# Point mutations in a minibinder against a DinB-like protein

The starting design was a 64-residue, three-helix minibinder modelled against a DinB-like domain-containing protein from unclassified Deltaproteobacteria.

Target sequence: MVKNNTNTWHRLASDIEVTVNEACQRLRSLSNEIIVARPNPGDWSVKEIIGHLVDSASNNHQRFVRLQVADGLILPDYSQDNDTWVLIQGYQAASWDDLLDLWRYFNLHLSHVIRTVNNECIDHIWVVDEDTSITLGELMIDYLRHLNDHLQQIKKNIDGMTIGGTDGL

Starting binder: MDFFEEMLRRFGGNPFLKKRFLKEFREKFREELKELLKEGIDDPNEIIKEREKLFEKLYNRFFD

Folding the sequences together gives this model.
């Protein structure tokens, strides 16, 4: 059966664009003290969460593109290594403006890839391991969920720092 | 990958049960996504909400 879901992927792309553009406007003016603070030892700072979202964009770019080349993609999942990836890339020491610009532009490109997705590829499967496979359609939907969850995590971290209750994001 | 992080938080410490739940949840969501798209549901936020309802239903069945 041919899937006619162009509206779904267009709406998903638009939601990503709006979400990232609005978040960048709010996050750019945060002080360095706010963006590098870790709520507890072992937790990510706001800056490190954005870094993780850059990693998410990077890995899903590869998945989205490769799943439109072929069905049955074999590609390792690094998700158990998230802390290592954030540490290696030194996000705490990176330029905040550069990191936000990277994050924004990468997501604008991902939204373009999603908006122009070949609907014949939606059921193509990424084989994550022996017992786990995920379709392109599932991955694209989950990308928005993951993005929003981490933006809520950022909001919680910032609200926890503004105990006076006067302003937040 | 990223939704495996989410599932870890909900299950506590039984890795065998987590693996079985995640497999069934993902397989059922794959079928539900096909049906939602076929029925013309095109709002990604509504699709995500339906995914969460599926998660809660399966969670309750596995642990009740």
């Amino acid at each position: 059966m041919v899937k006619n879901n162009t509206n779904t992927w267009h709406r998903l792309a638009s939601d990503i664009e709006v979400t990232v553009n609005e978040a960048c406007q709010r996050l750019r003016s945060l002080s360095n003290e706010i963006i590098v603070a870790r709520p507890n030892p072992g937790d990510w700072s706001v800056k490190e969460i954005i870094g993780h979202l850059v990693d998410s964009a990077s890995n899903n770019h590869q998945r989205f593109v490769r799943l439109q080349v072929a069905d049955g993609l074999i590609l390792p999942d690094y998700s158990q290594d998230n802390d290592t990836w954030v540490l290696i890339q030194g996000y705490q020491a990176a330029s905040w403006d550069d990191l936000l610009d990277l994050w924004r532009y990468f997501n604008l490109h991902l939204s373009h890839v999603i908006r122009t997705v070949n609907n014949e590829c939606i059921d193509h499967i990424w084989v994550v391991d022996e017992d786990t496979s995920i379709t392109l359609g599932e991955l694209m939907i989950d990308y928005l969920r993951h993005l929003n969850d981490h933006l809520q995590q950022i909001k919680k971290n910032i609200d926890g720092m503004t105990i006076g209750g006067t302003d937040g994001l | 990958m990223d939704f495996f992080e989410e599932m870890l938080r909900r299950f506590g410490g039984n890795p065998f049960l987590k693996k079985r739940f995640l497999k069934e949840f993902r397989e059922k969501f794959r079928e539900e996504l096909k049906e939602l798209l076929k029925e013309g549901i095109d709002d990604p936020n509504e699709i995500i909400k339906e995914r969460e309802k599926l998660f809660e239903k399966l969670y309750n069945r596995f642990f009740d």

The binder's second helix ran from the target's T132–I134 strand, past E138, to N5, T8 and W9. The following loop met target N7, T8 and R11, and the third helix lay along target I141–R145. All structures and binding outcomes here were computed, not measured. Each variant was compared with the baseline, the best design up to that point.

## 1. R51I

R51I caused a large predicted loss. In the binder's third helix, R51 had formed a salt bridge with target D142, despite lying near the positive R145. The variant could not be placed reliably on the target, which suggests that the charge pair mattered.

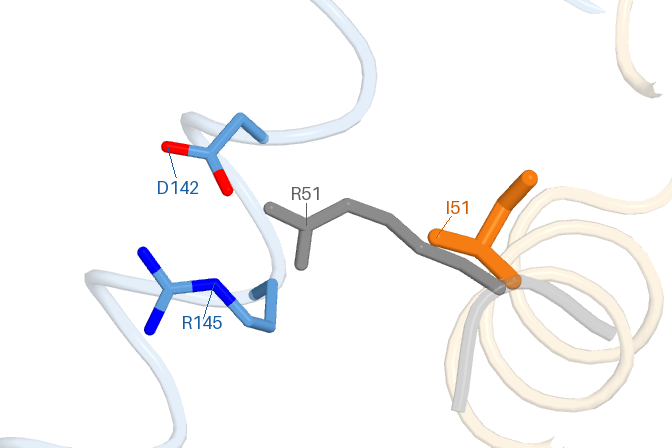
R51I laid onto the earlier pose near target D142 and R145, with the old side chain gray, the new one orange and target residues blue. Here and below, any dashes link polar atoms that lie close in one sampled model; only those that persist from model to model count as bonds in the text.

## 2. R30Q

Predicted affinity fell with R30Q. From the second helix, arginine had hydrogen-bonded to the backbone and side chain of target S133 and formed a salt bridge with E138. Glutamine kept the backbone bond and the contact with T135, but offered E138 only a neutral hydrogen bond. A new bond from the binder's I41 backbone to target T8 apparently did not compensate.

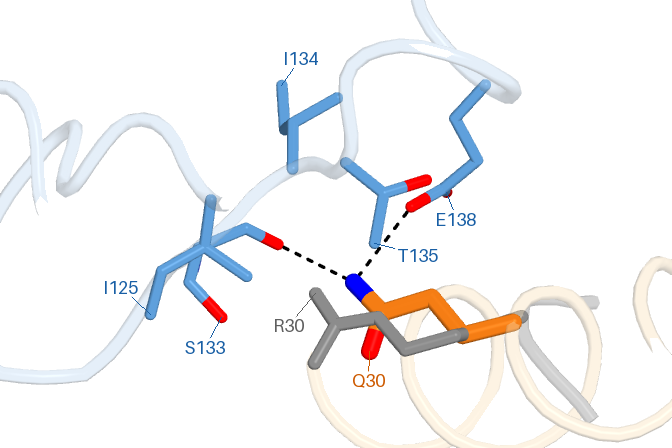
R30Q with target S133, T135 and E138 among the residues drawn.

## 3. I41V

I41V strengthened the modelled interaction and became the baseline. Both side chains only grazed target T8 from the binder's loop. The binder shifted on the target, but the local contacts did not explain the gain.

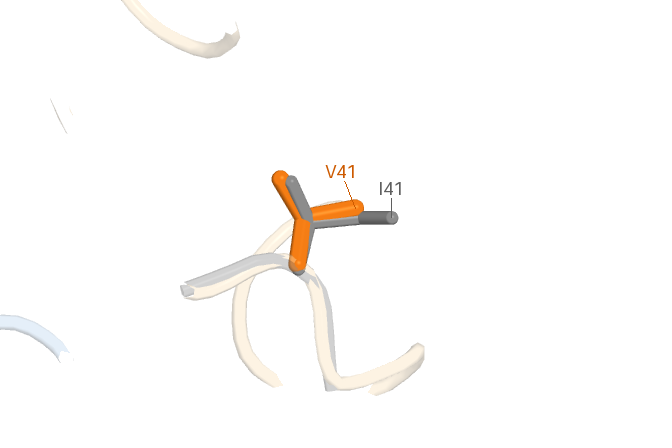
I41V, with no target residue close enough to be drawn.

## 4. E39F

E39F was predicted to weaken binding greatly. E39, in the second helix, had no stable target contact, yet the variant's placement became uncertain. An exposed aromatic ring may have disturbed the binder itself, though the contacts gave no explanation.

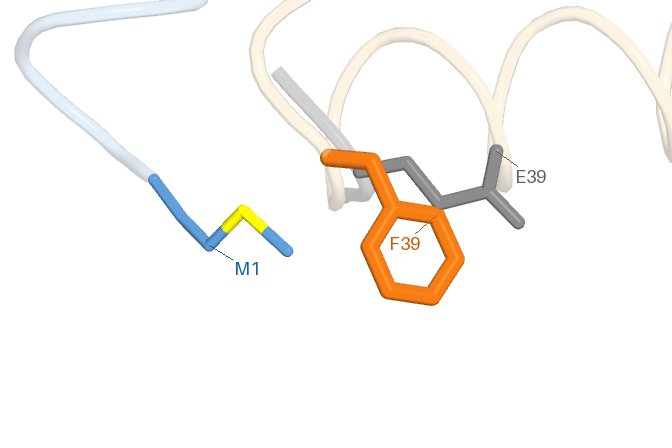
E39F beside target M1.

## 5. L37H

With L37H, predicted affinity dropped sharply. The leucine, late in the second helix, had rested against target N5 and T8. No dependable binding mode emerged with histidine, whose flat, polar ring may have fitted this surface poorly.

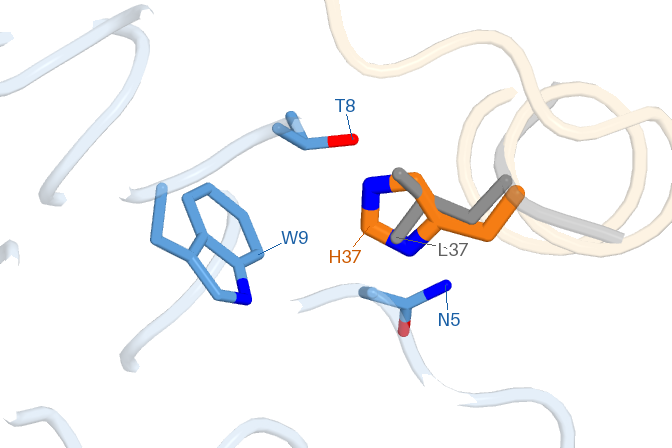
L37H laid onto the earlier pose near target N5, T8 and W9.

## 6. L37A

L37A was expected to hurt binding severely, and its position on the target was unresolved. Alanine is nonpolar but probably too short to replace leucine against target N5 and T8. Together with L37H, this suggested that the site needed both bulk and aliphatic character.

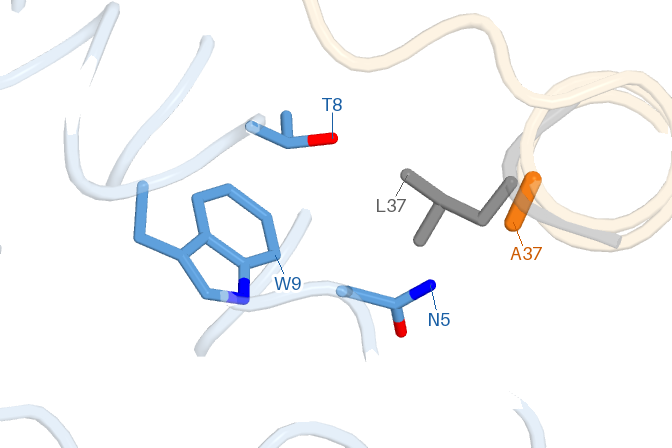
L37A laid onto the earlier pose near target N5, T8 and W9.

## 7. R26Q

R26Q left predicted affinity about the same. In this baseline, the second-helix arginine lay against target T132. Glutamine kept that contact and added a hydrogen bond to the S133 backbone, while binder R30 lost a backbone bond to target E138. The changes may have offset each other, and R26 was retained.

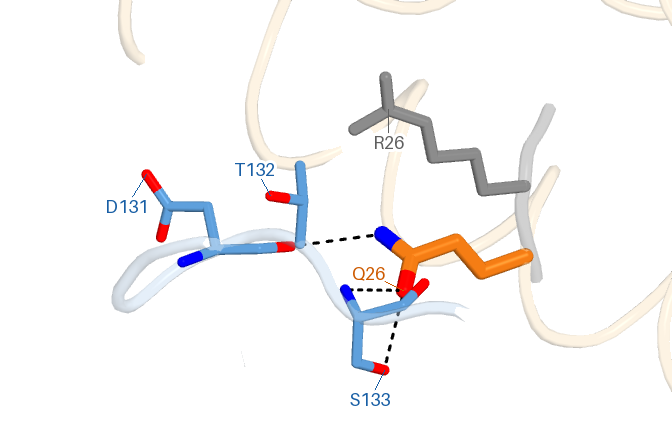
R26Q with target D131, T132 and S133.

## 8. L33D

The modelled interaction held steady with L33D, which was not adopted. Leucine had covered target G137 and E138 from the second helix, whereas aspartate brought a like charge near E138. The binder shifted: its R30 lost contacts with target S133, T135 and E138, while its R51 gained a hydrogen bond to the E138 backbone and contact with I141. This rearrangement may have absorbed the cost.

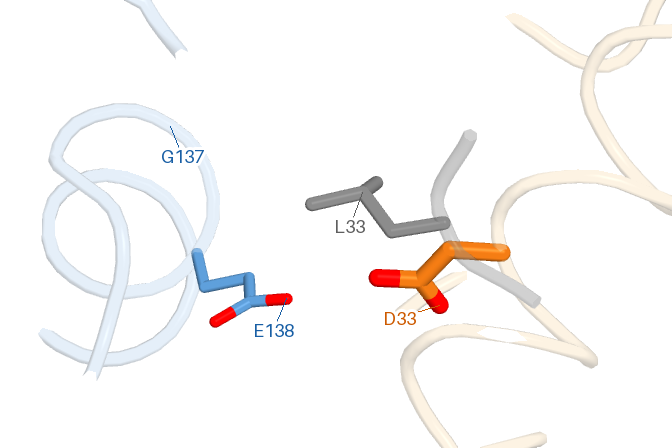
L33D with target G137 and E138.

## 9. I48E

I48E produced a large predicted loss. The third-helix isoleucine had nestled against target L144 and R145. Although glutamate could in principle pair with R145, no reliable arrangement of the complex was found, probably because nonpolar contact mattered more here.

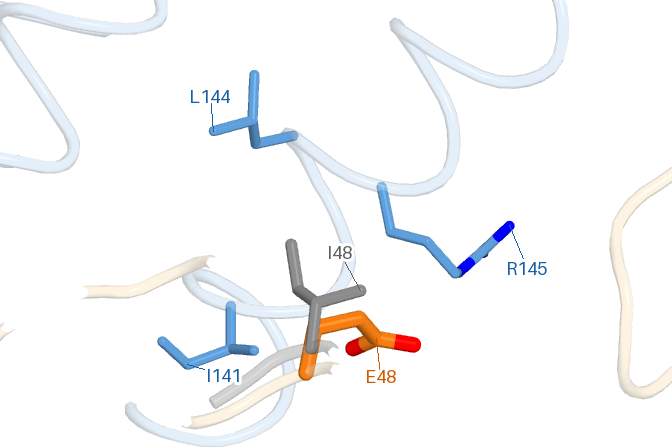
I48E with target I141, L144 and R145.

## 10. D43E

D43E made the modelled interaction much weaker. The loop aspartate had formed a salt bridge with target R11 while sitting near the negative D15. Glutamate preserved the charge, yet the binding mode became doubtful. Its extra length may have misplaced the carboxylate or disturbed the start of the third helix.

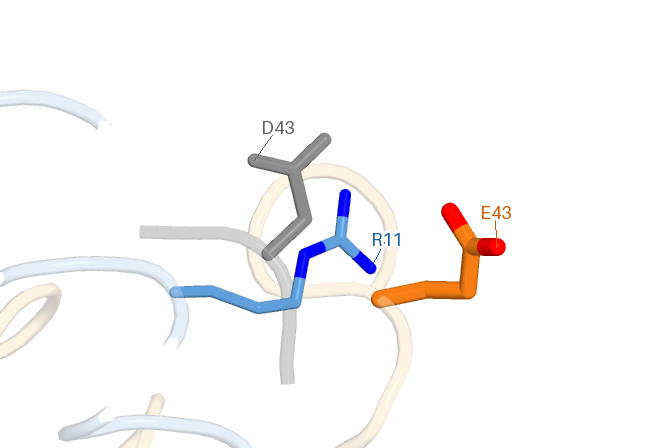
D43E laid onto the earlier pose near target R11.

## 11. R30A

R30A was predicted to weaken binding. Alanine gave up the hydrogen bonds to target S133 and the salt bridge with E138, and only brushed T135. Elsewhere, binder R51 paired with target E138 and binder D2 with target R145, while binder I48 lost contact with target L144. As with R30Q, the result suggested that arginine's reach and charge both suited this site.

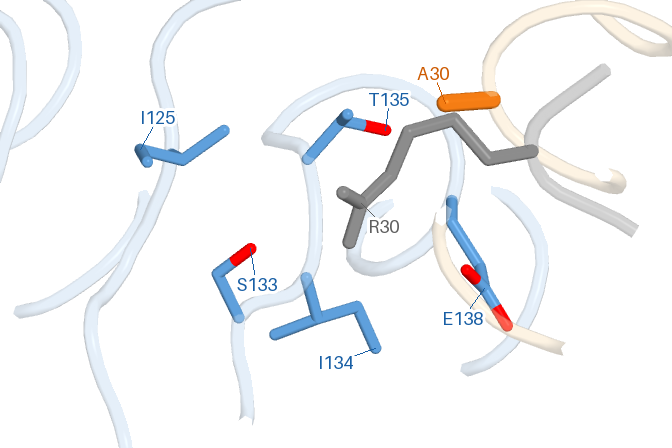
R30A with target S133, T135 and E138 among the residues drawn.

## 12. F4D

Predicted affinity rose with F4D, which joined I41V in the baseline. Neither residue at this first-helix position held a steady target contact in this comparison. The binder shifted, bringing its M1 against target W126, its D2 against H146 and its E5 into a hydrogen bond with N82. Its D2 also left the vicinity of the like-charged target D149, so the benefit appeared indirect.

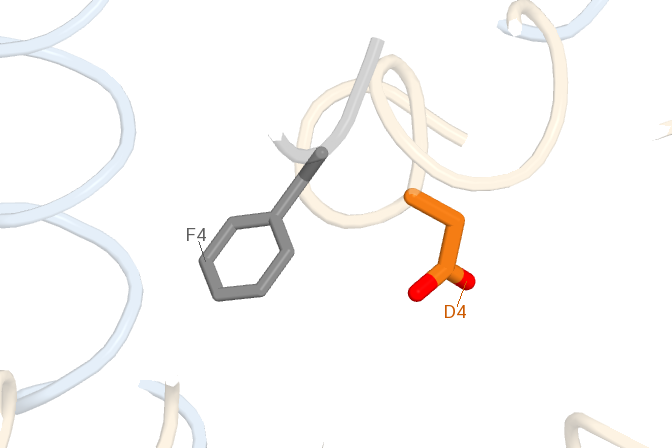
F4D with the old binder laid onto the new pose and no target residue close enough to be drawn.

## 13. D42E

D42E made no appreciable difference to predicted binding and was not kept. The longer loop residue retained a hydrogen bond to target N7 but lost contact with T8 and the salt bridge with R11. The binder's contacts with target W126 and N82 also disappeared. New backbone hydrogen bonds, from binder L37 to target N5 and binder V41 to target T8, may have compensated.

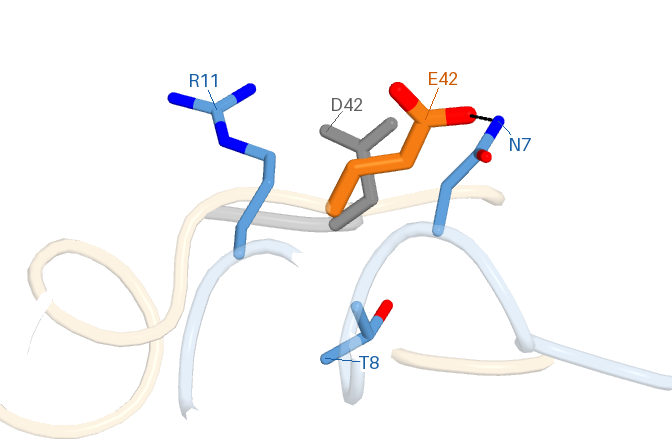
D42E with target N7, T8 and R11.

## 14. F3K

F3K gave a predicted gain and was carried forward. In the first helix, phenylalanine had lain against target D142, whereas lysine only skimmed D149. Binder D2 gained a salt bridge with target R145, although it also moved against the like-charged D149. Binder E52 lost its salt bridge with that arginine, and binder M1 left target W126. Lysine may have suited the acidic surroundings better, but it formed no salt bridge itself.

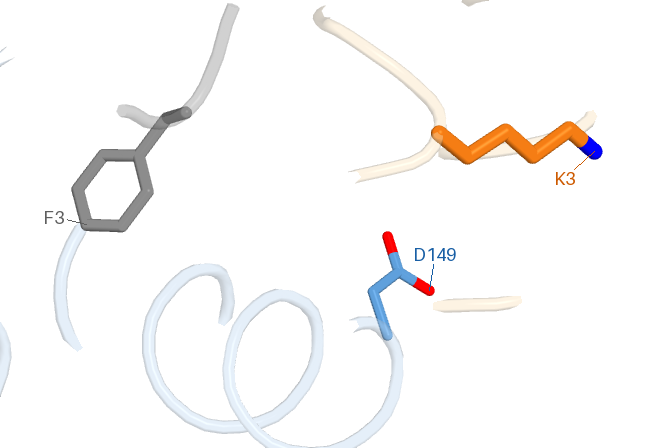
F3K near target D149, with the old binder laid onto the new pose.

## 15. I48K

Predicted affinity fell steeply with I48K, and the variant had no well-defined position on the target. Lysine would put a positive charge where isoleucine had met target L144 and R145. Since glutamate also caused a large predicted loss, the likely common cause was the removal of a branched, nonpolar side chain.

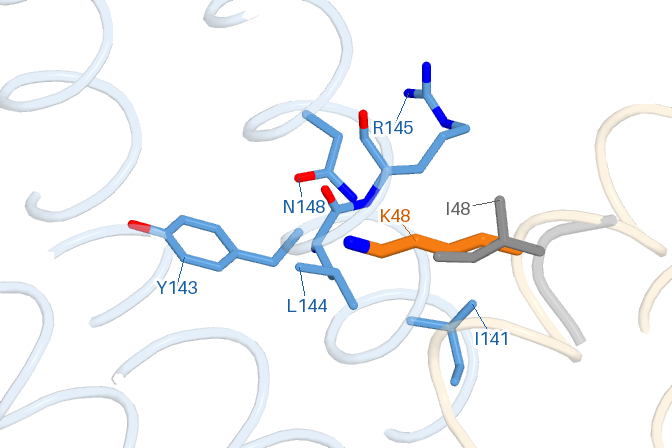
I48K laid onto the earlier pose near target I141, L144 and R145.

## 16. R26H

R26H had little effect on the modelled interaction, so the baseline stood. By this stage, binder R26 formed salt bridges with target E138 and D142 as well as touching T132 and I134. Histidine kept only the latter contacts, suggesting that these salt bridges contributed little overall.

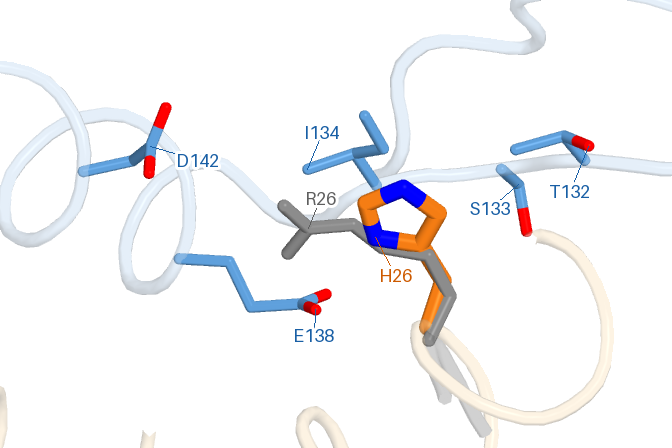
R26H with target T132, I134, E138 and D142 among the residues drawn.

## 17. F16K

Predicted binding was essentially unchanged by F16K, which was not retained. Neither side chain at this second-helix position engaged the target consistently, which probably explains the tolerance.

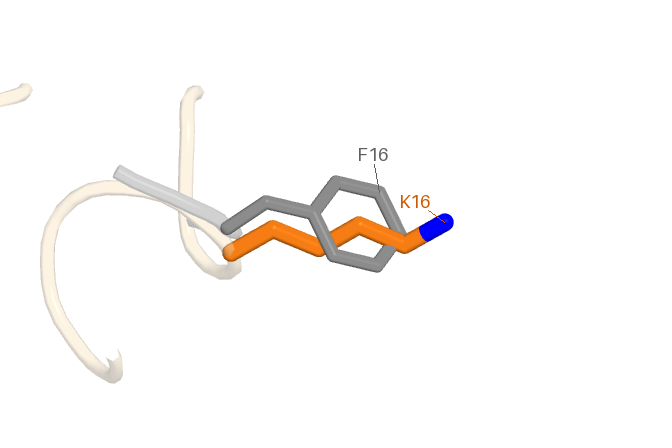
F16K, with no target residue close enough to be drawn.

## 18. E56K

E56K was neutral for predicted affinity and left the baseline in place. The charge reversal lay in the third helix, where neither residue made a lasting target contact.

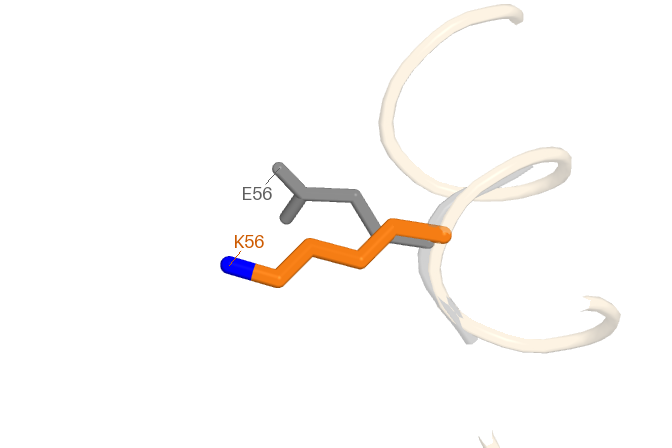
E56K, with no target residue close enough to be drawn.

## The final design and what the target favors

The best design combined I41V, F4D and F3K. Its predicted binding was far stronger than that of the start, and its interface was modelled with confidence.

Final binder: MDKDEEMLRRFGGNPFLKKRFLKEFREKFREELKELLKEGVDDPNEIIKEREKLFEKLYNRFFD

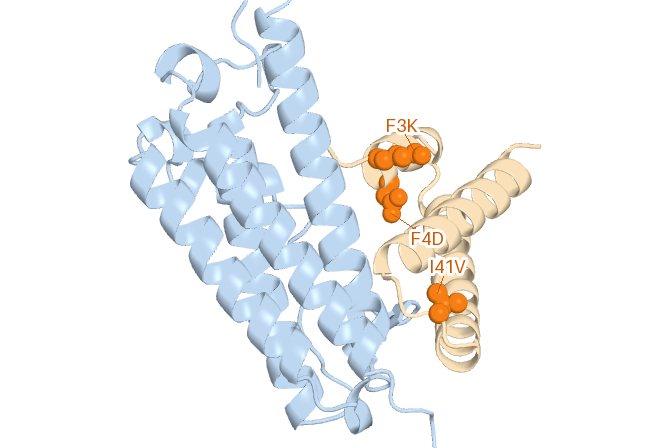
The final complex, with the target pale blue, the binder pale orange and the side chains that differ from the start as orange spheres.

The predictions favored keeping the central contacts. These were arginine at binder position 30 for target S133 and E138, arginine at 51 for D142, and the short aspartate at 43 for R11. They also favored bulky aliphatic side chains at binder position 37, against target N5, T8 and W9, and at 48, against L144 and R145. Binder F29, P44, N45 and I47 also lay in the interface but were not varied.

The predicted gains came at the edges, from valine at binder position 41 and from charged residues replacing the phenylalanines at 3 and 4. In the final model, binder D2 and D4 both paired with target R145. Binder positions 16, 26, 33, 42 and 56 tolerated the mutations tried. The predictions argued against either charge at binder position 48, histidine or alanine at 37, glutamine or alanine at 30, isoleucine at 51, a longer acid at 43 and phenylalanine at 39.